Biochemist: The target is a 3-methyladenine DNA glycosylase from Streptosporangiaceae, possibly a single domain of it: MAQPLKEMINAASVGVLADGVAAAWAPFPRDRFVSEAAAGLEGLELKDRVRHAARALDAALALPFPRAAEVLRDAAARTRLDMWSGWPATEYVGLRGLGHLDEAMATLAALTPYATGEFAVRPYLDRHRDDALKIMYGWAESDDEHVRRLASEGSRPRLPWGRGCAG
The starting binder is a 69-residue minibinder: SIKEAKESLKEEFGKDTIDSLSDEFILGMPDDLKEAIEALRELYKEKGIDVSYGDIWIIVSYFRKVLNQ

This is the structural model for those sequences.
Amino acid sequence: MAQPLKEMINAASVGVLADGVAAAWAPFPRDRFVSEAAAGLEGLELKDRVRHAARALDAALALPFPRAAEVLRDAAARTRLDMWSGWPATEYVGLRGLGHLDEAMATLAALTPYATGEFAVRPYLDRHRDDALKIMYGWAESDDEHVRRLASEGSRPRLPWGRGCAG
Amino acid sequence: SIKEAKESLKEEFGKDTIDSLSDEFILGMPDDLKEAIEALRELYKEKGIDVSYGDIWIIVSYFRKVLNQ
């Protein structure tokens, strides 16, 4: 029987992220993070599970965003992230980075080779539209194809499934 | 099974998006992630189905996870 889509966010996938973070920052409470991220998922659909894991990551890091962002970029180099293990990290940037536009966008660009950043840029387009679009315009000239793609796809309206950006 | 995987994807992406995928296409997707994403992107483009790159990446990643275990 095939596992449901929402179950791709689970203890194993967040554990991959947790291993990278623990390797990048020794005080990280790896087991507590994994336990909390994988708890209470009943009734949550895919995107809500990702957000739940991102909130658990925030609580476990307990760092100012600029420092947490550095840890996450380093963690991505230390583990093999994929869509499922990397998505909570990009969601975290969307959750905590709104007061740190330049650092947040740079971190999304660094993470997007591993997992889509197109959902996490949405809050920046909502709150800081002109400044965020200016940064994304510069991404269109990036040497990294994932960053170029994030620039074009991250600003698309999403229908019928995704959360649309009204403008 | 492919049928079970498609049913789960329909809950997130809708019937029309997922029912456009034949079993032959799903089983014949390239092993390389980037190539698989581009193949599905081209299929949806040909069918006129508007799906973002990130959604395609999710769909491909899911099939690879549950059908290649």
Where do they meet?

Structural biologist: Three binder helices face the target. Helix 1 lies by the target's N-terminal stretch and Leu5. Helix 4 faces target Glu145, His146 and Arg149. Helix 5 runs across Met8, Met83, Trp84, Trp87 and the loop from Pro113 to Thr116. Both the interfaces and the binding effects come from computation: models generate the complexes, scoring them gives the predictions, and nothing here is measured.

Biochemist: Trial 1 is Lys34Arg. Binder Lys34, on helix 4, lies against target Glu145 and forms a salt bridge with it. What does the swap do?

Structural biologist: Predicted binding is essentially unchanged, so the starting design remains the current lead. Arg34 touches Asp144, Glu145 and His146 only lightly, and the salt bridge is gone. Both side chains are positively charged, which may be why so little changes beside acidic residues.

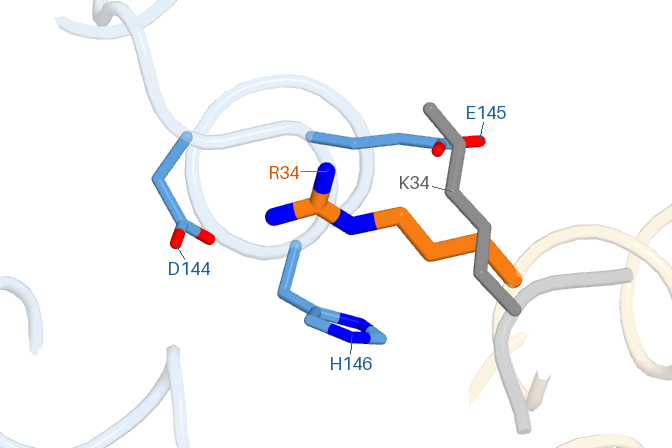
Close-up of Lys34Arg, with the old side chain in gray, the new one in orange and target Asp144, Glu145 and His146 in blue. Throughout, dashed lines are the polar contacts of just the one model drawn; the text goes by what most predictions agree on, which may be fewer bonds.

Biochemist: Trial 2 is Ser1Gly, at the binder's first residue, in a loop.

Structural biologist: The swap is superior by the score and becomes the current lead. The contacts don't explain it: serine and glycine alike only graze target Ala2.

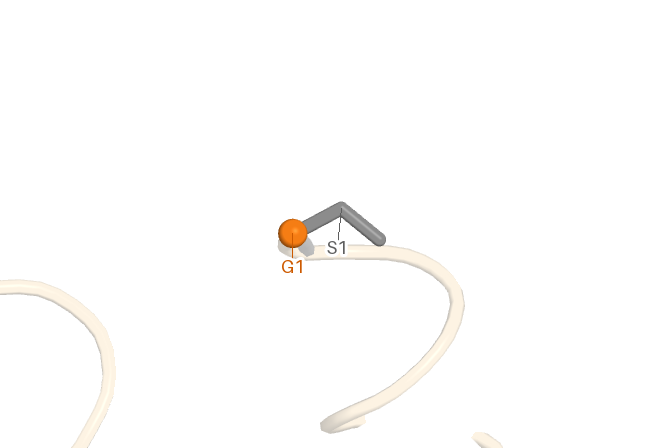
Close-up of Ser1Gly, with no target residue near enough to be drawn.

Biochemist: Trial 3 is Ile58Lys. Binder Ile58 sits mid-interface on helix 5, against target Met83, Trp84, Trp87 and Phe119. Can lysine stand in?

Structural biologist: Computed binding goes down, and the current lead stays. Lys58 still touches Met83 and Trp87 but loses Trp84 and Phe119. The likely cost is a charged group placed among greasy and aromatic residues.

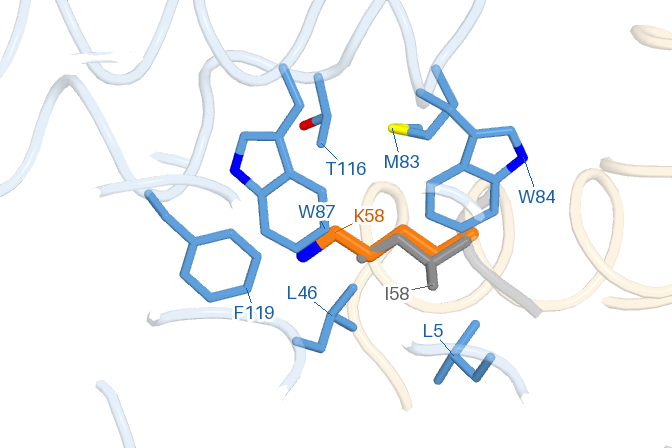
Close-up of Ile58Lys, with target Leu5, Leu46, Met83, Trp84, Trp87, Thr116 and Phe119.

Biochemist: Trial 4 pairs Leu9Ile with Glu12Ser. Both binder residues are on helix 1 and rest on target Leu5.

Structural biologist: The pair is computed to be unfavorable, so it isn't kept. Ile9 still rests on Leu5, while Ser12 only brushes it, perhaps because serine is shorter than glutamate. Nearby, binder Ser8 loses its hydrogen bond to the backbone of Leu5. The trial can't say which swap does the harm.

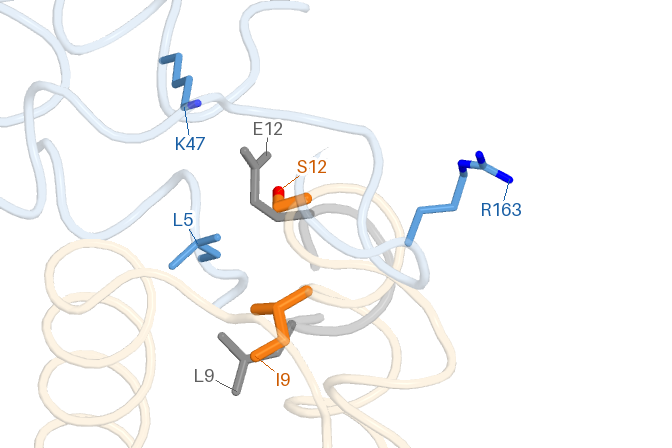
Close-up of Leu9Ile and Glu12Ser, with target Leu5, Lys47 and Arg163.

Biochemist: Trial 5 combines Glu12Tyr, Val51Leu and Trp57Lys. Binder Trp57, on helix 5, covers target Met83 and the loop from Pro113 to Thr116. Val51 is in a loop and barely meets Arg156.

Structural biologist: By the score this trio is far inferior, and the current lead stands. Tyr12 keeps Leu5 and adds Leu46, and Leu51 changes little. Lys57 keeps Met83 and hydrogen-bonds to the backbone of Thr112, but gives up the rest of the loop. Losing that broad aromatic surface may contribute, though the three swaps aren't separated.

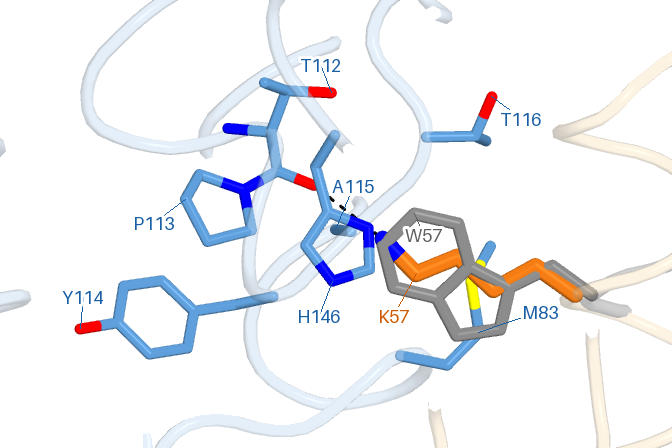
Close-up of Trp57Lys, with target Met83, Thr112, Pro113, Tyr114, Ala115, Thr116 and His146.

Biochemist: Trial 6 is Asp50Thr. Binder Asp50, in a loop, has a salt bridge with target Arg156.

Structural biologist: Predicted binding is about the same, and the current lead is kept. Thr50 has no lasting contact with the target, so the salt bridge disappears. That suggests this charge pair counts for little in the model.

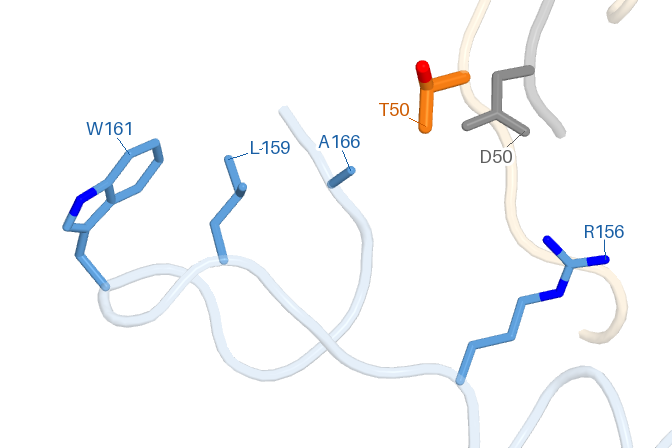
Close-up of Asp50Thr, with target Arg156, Leu159, Trp161 and Ala166.

Biochemist: Trial 7 returns to binder position 57 with Trp57Phe alone. Does a smaller aromatic ring suffice?

Structural biologist: Not by the score, which puts it below the current lead. Phe57 keeps Met83, Tyr114, Ala115 and Thr116 but loses Pro113. Its smaller ring probably covers less of the loop. Elsewhere, binder Ser52 loses a hydrogen bond to target Glu118.

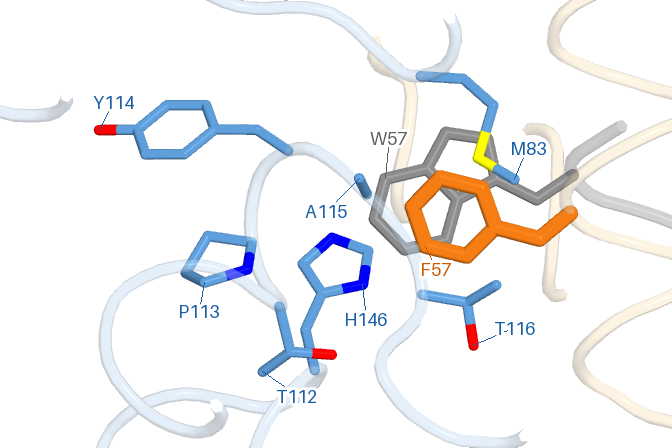
Close-up of Trp57Phe, with target Met83, Thr112, Pro113, Tyr114, Ala115, Thr116 and His146.

Biochemist: Trial 8 joins Thr17Val, on helix 2 and away from the target, with Lys34Ser, which takes the charge off helix 4.

Structural biologist: Predicted binding is improved, and the pair is carried forward as the current lead. Val17 meets the target no more than Thr17 does. Ser34 trades the salt bridge for hydrogen bonds to Glu145 and His146, so a small polar group seems able to serve here without a charge. How much each swap contributes is unknown.

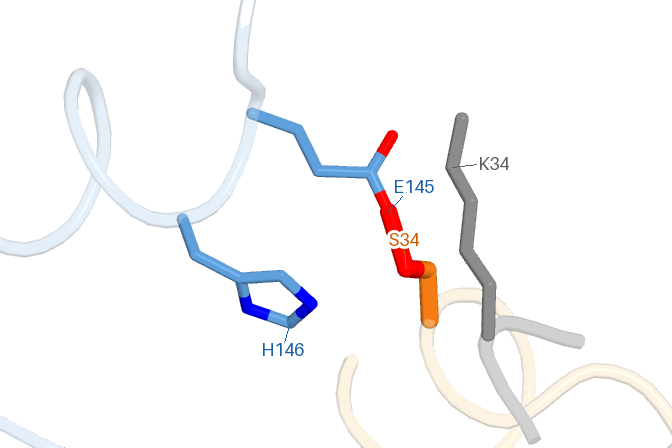
Close-up of Lys34Ser, with target Glu145 and His146.

Biochemist: Trial 9 is Phe13Val with Asp55Glu. In the current lead, binder Phe13 on helix 1 lightly touches target Leu5, and Asp55 on helix 5 has a salt bridge with Lys47.

Structural biologist: Computed binding goes down, and neither swap is kept. The binder's modelled placement shifts. Val13 now meets Trp161, while Glu55 leaves Lys47 for Pro160 and Trp161, with a hydrogen bond to the backbone of Trp161. Glutamate has the same charge but is longer, which may upset the fit, although Phe13Val could also be responsible.

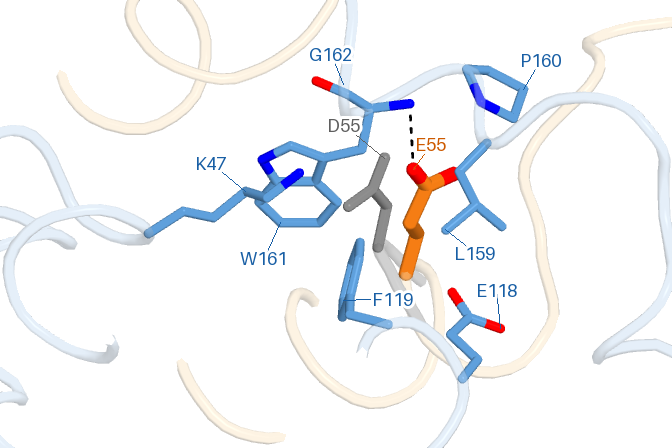
Close-up of Asp55Glu, with target Lys47, Glu118, Phe119, Leu159, Pro160, Trp161 and Gly162.

Biochemist: Trial 10 pairs Ser8Asn, on helix 1, with Trp57Arg. Binder Ser8 hydrogen-bonds to the backbone of target Leu5.

Structural biologist: The score hardly moves, so the current lead stays. Asn8 hydrogen-bonds to the backbone of Ala2 and Gln3 instead, and rests on Pro4. Arg57 keeps Met83, Ala115 and Thr116, and hydrogen-bonds to the backbone of Thr112, Pro113 and Tyr114. Those polar contacts may offset the lost aromatic surface.

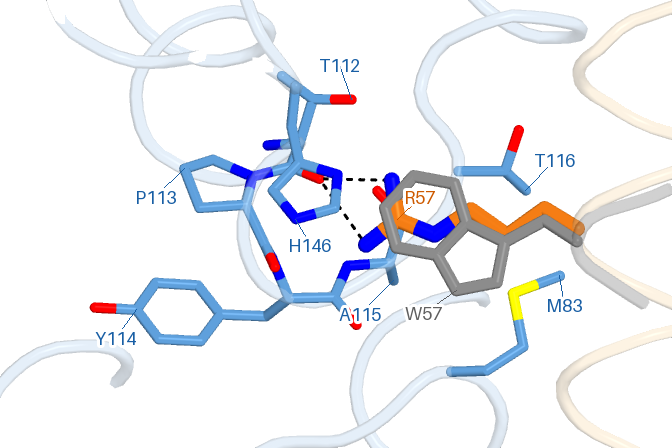
Close-up of Trp57Arg, with target Met83, Thr112, Pro113, Tyr114, Ala115, Thr116 and His146.

Biochemist: Trial 11 tests Ser8Asn by itself.

Structural biologist: Again there is no real change in predicted binding, and the current lead holds. Asn8 makes the same new contacts with Ala2, Gln3 and Pro4. One polar side chain apparently replaces another at no cost. Taken with trial 10, this suggests that Trp57Arg is also close to neutral.

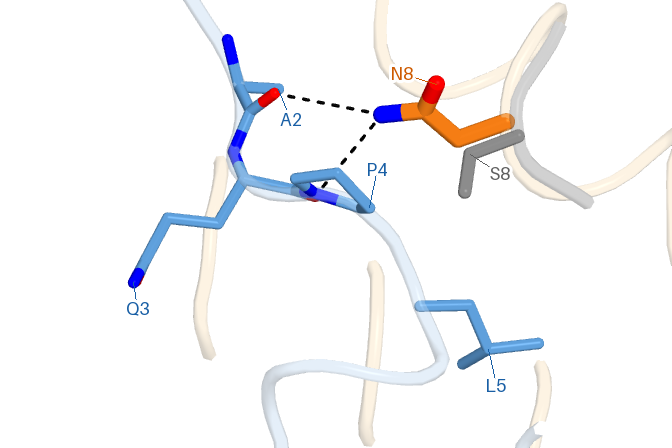
Close-up of Ser8Asn, with target Ala2, Gln3, Pro4 and Leu5.

Biochemist: Trial 12 is Ser20Val, on helix 2.

Structural biologist: It scores level with the current lead, which is kept. Neither side chain has a lasting contact with the target, so a small effect is unsurprising.

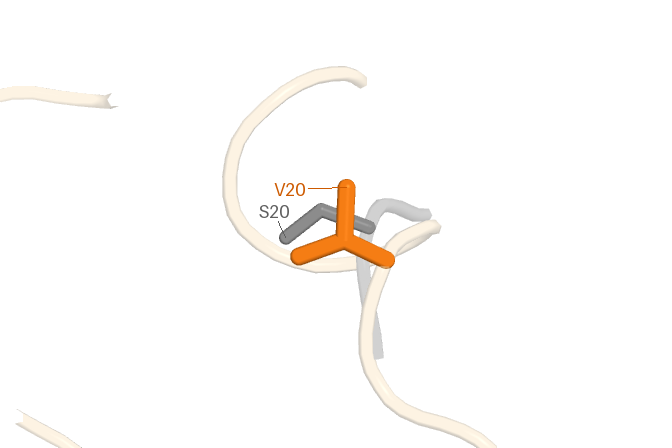
Close-up of Ser20Val, with no target residue near enough to be drawn.

Biochemist: Trial 13 makes three swaps: Ser34Tyr, Gly54Leu and Trp57Asn. Binder Gly54, on helix 5, has a hydrogen bond from its backbone to target Glu118.

Structural biologist: The trio is computed to be strongly unfavorable, and the current lead stays. Tyr34 lies against His146 and Arg149 but loses the serine's hydrogen bonds. Leu54 keeps the backbone bond and gains Trp87, Thr116 and Phe119. Asn57 retains only Met83 and Thr116, and its small size may be part of the problem. No single swap can be blamed.

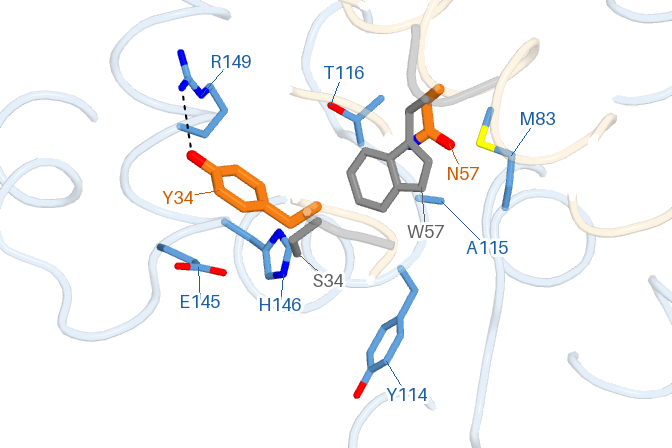
Close-up of Ser34Tyr and Trp57Asn, with target Met83, Tyr114, Ala115, Thr116, Glu145, His146 and Arg149.

Biochemist: Trial 14 is Glu12Leu with Val66Phe. Binder Val66, near the end of helix 5, touches target Ala2 and Met8.

Structural biologist: This one is inferior by the score and is dropped. Leu12 still rests on Leu5. Phe66 keeps Ala2 but loses Met8, and binder Ile58 loses Trp84. The bulkier ring may fit poorly, but the swaps aren't tested apart.

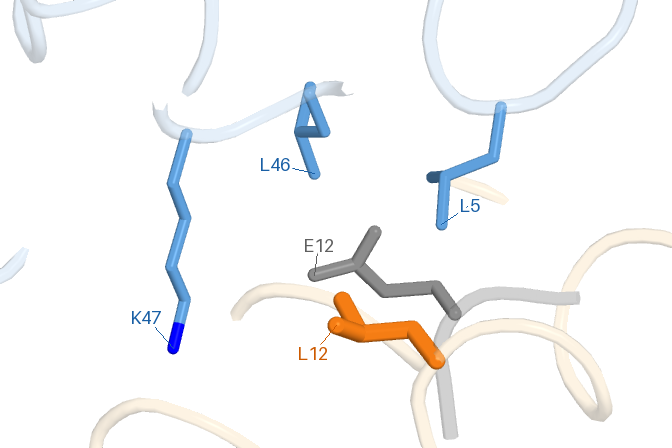
Close-up of Glu12Leu, with target Leu5, Leu46 and Lys47.

Biochemist: Trial 15 makes three positions greasy or aromatic: Ser8Leu, Phe13Leu and Ile58Phe.

Structural biologist: Computed binding goes down sharply, and the current lead remains. The model no longer settles on a trustworthy placement for the binder, so its contacts can't explain the result or single out one swap.

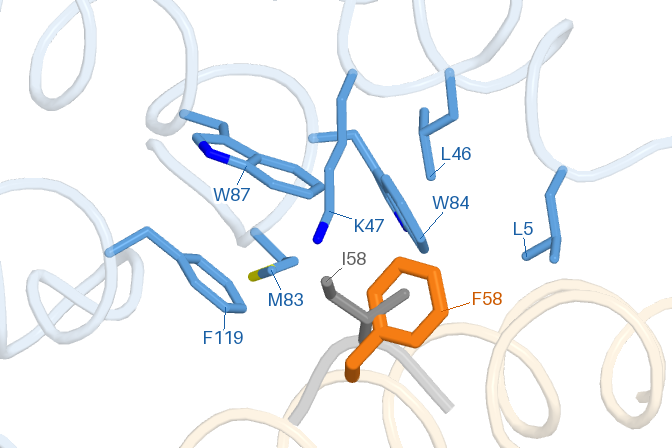
Close-up of Ile58Phe, with target Leu5, Leu46, Lys47, Met83, Trp84, Trp87 and Phe119.

Biochemist: Trial 16 is Glu12Pro alone, on helix 1.

Structural biologist: Predicted binding is unchanged, and so is the current lead. Pro12 keeps Leu5, adds Trp161 and forms a backbone-to-backbone hydrogen bond with Gly162. Glutamate's charge therefore seems dispensable here.

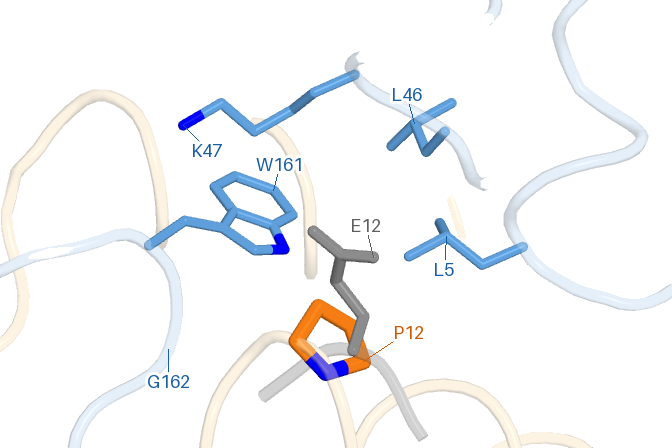
Close-up of Glu12Pro, with target Leu5, Leu46, Lys47, Trp161 and Gly162.

Biochemist: Trial 17 combines Arg41Ala, Trp57Arg and Ile58Val. Binder Arg41, on helix 4, sits close to target Arg149.

Structural biologist: The trio is superior by the score and becomes the current lead. Ala41 touches nothing on the target but removes a positive charge from beside Arg149, a plausible benefit. Arg57 again bonds to the backbone of Thr112, Pro113 and Tyr114. Val58 keeps Trp84, Trp87 and Phe119 and loses Met83. Trial 10 hints that Trp57Arg isn't the main source of the gain, but nothing here isolates it.

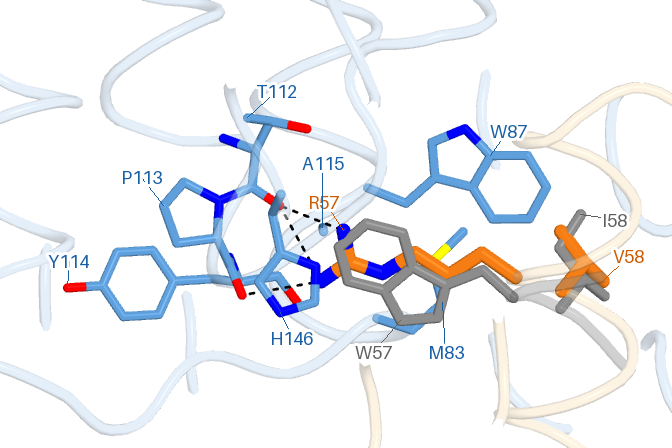
Close-up of Trp57Arg and Ile58Val, with target Met83, Trp87, Thr112, Pro113, Tyr114, Ala115 and His146.

Biochemist: Which design finishes best?

Structural biologist: The one from trial 17, computed to be far better than the start. It carries Ser1Gly, Thr17Val, Lys34Ser, Arg41Ala, Trp57Arg and Ile58Val: GIKEAKESLKEEFGKDVIDSLSDEFILGMPDDLSEAIEALAELYKEKGIDVSYGDIRVIVSYFRKVLNQ

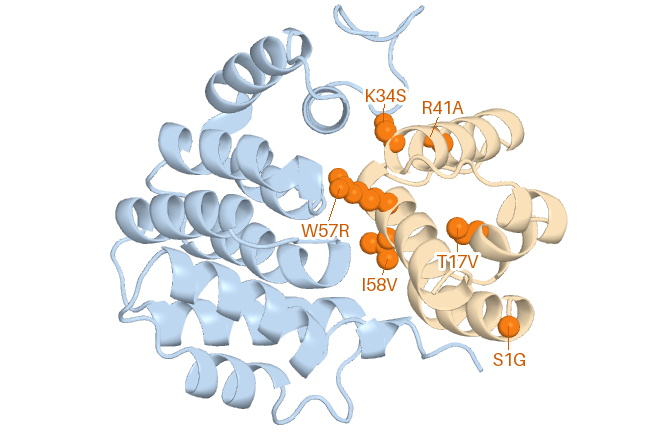
The whole final complex, with the target in pale blue, the binder in pale orange and the side chains that differ from the start as orange spheres.

Biochemist: So what does this target want from a binder?

Structural biologist: The predictions favor a compact, greasy side chain at binder position 58, against Trp84, Trp87 and Phe119. Isoleucine and valine both serve, lysine is worse, and phenylalanine appears only in a failed trio. Position 57 needs reach across the 112–116 loop: tryptophan or arginine is favored, phenylalanine falls short, and lysine and asparagine appear only in poor combinations.

On helix 4, a small polar residue suits position 34, near Glu145, and it seems wise to keep positive charge away from Arg149 at position 41. Binder Glu38 pairs with that arginine in the final model. On helix 1, position 8 accepts serine or asparagine, and position 12 tolerates glutamate or proline against Leu5. Tyr62 touches Gln3, Pro4, Leu5, Met8 and Trp84, so it looks central, but no trial changes it.

What to avoid is charge at 58 and, more tentatively, added bulk at 34 or 66 and a longer acid at 55, since those swaps were only tried in company.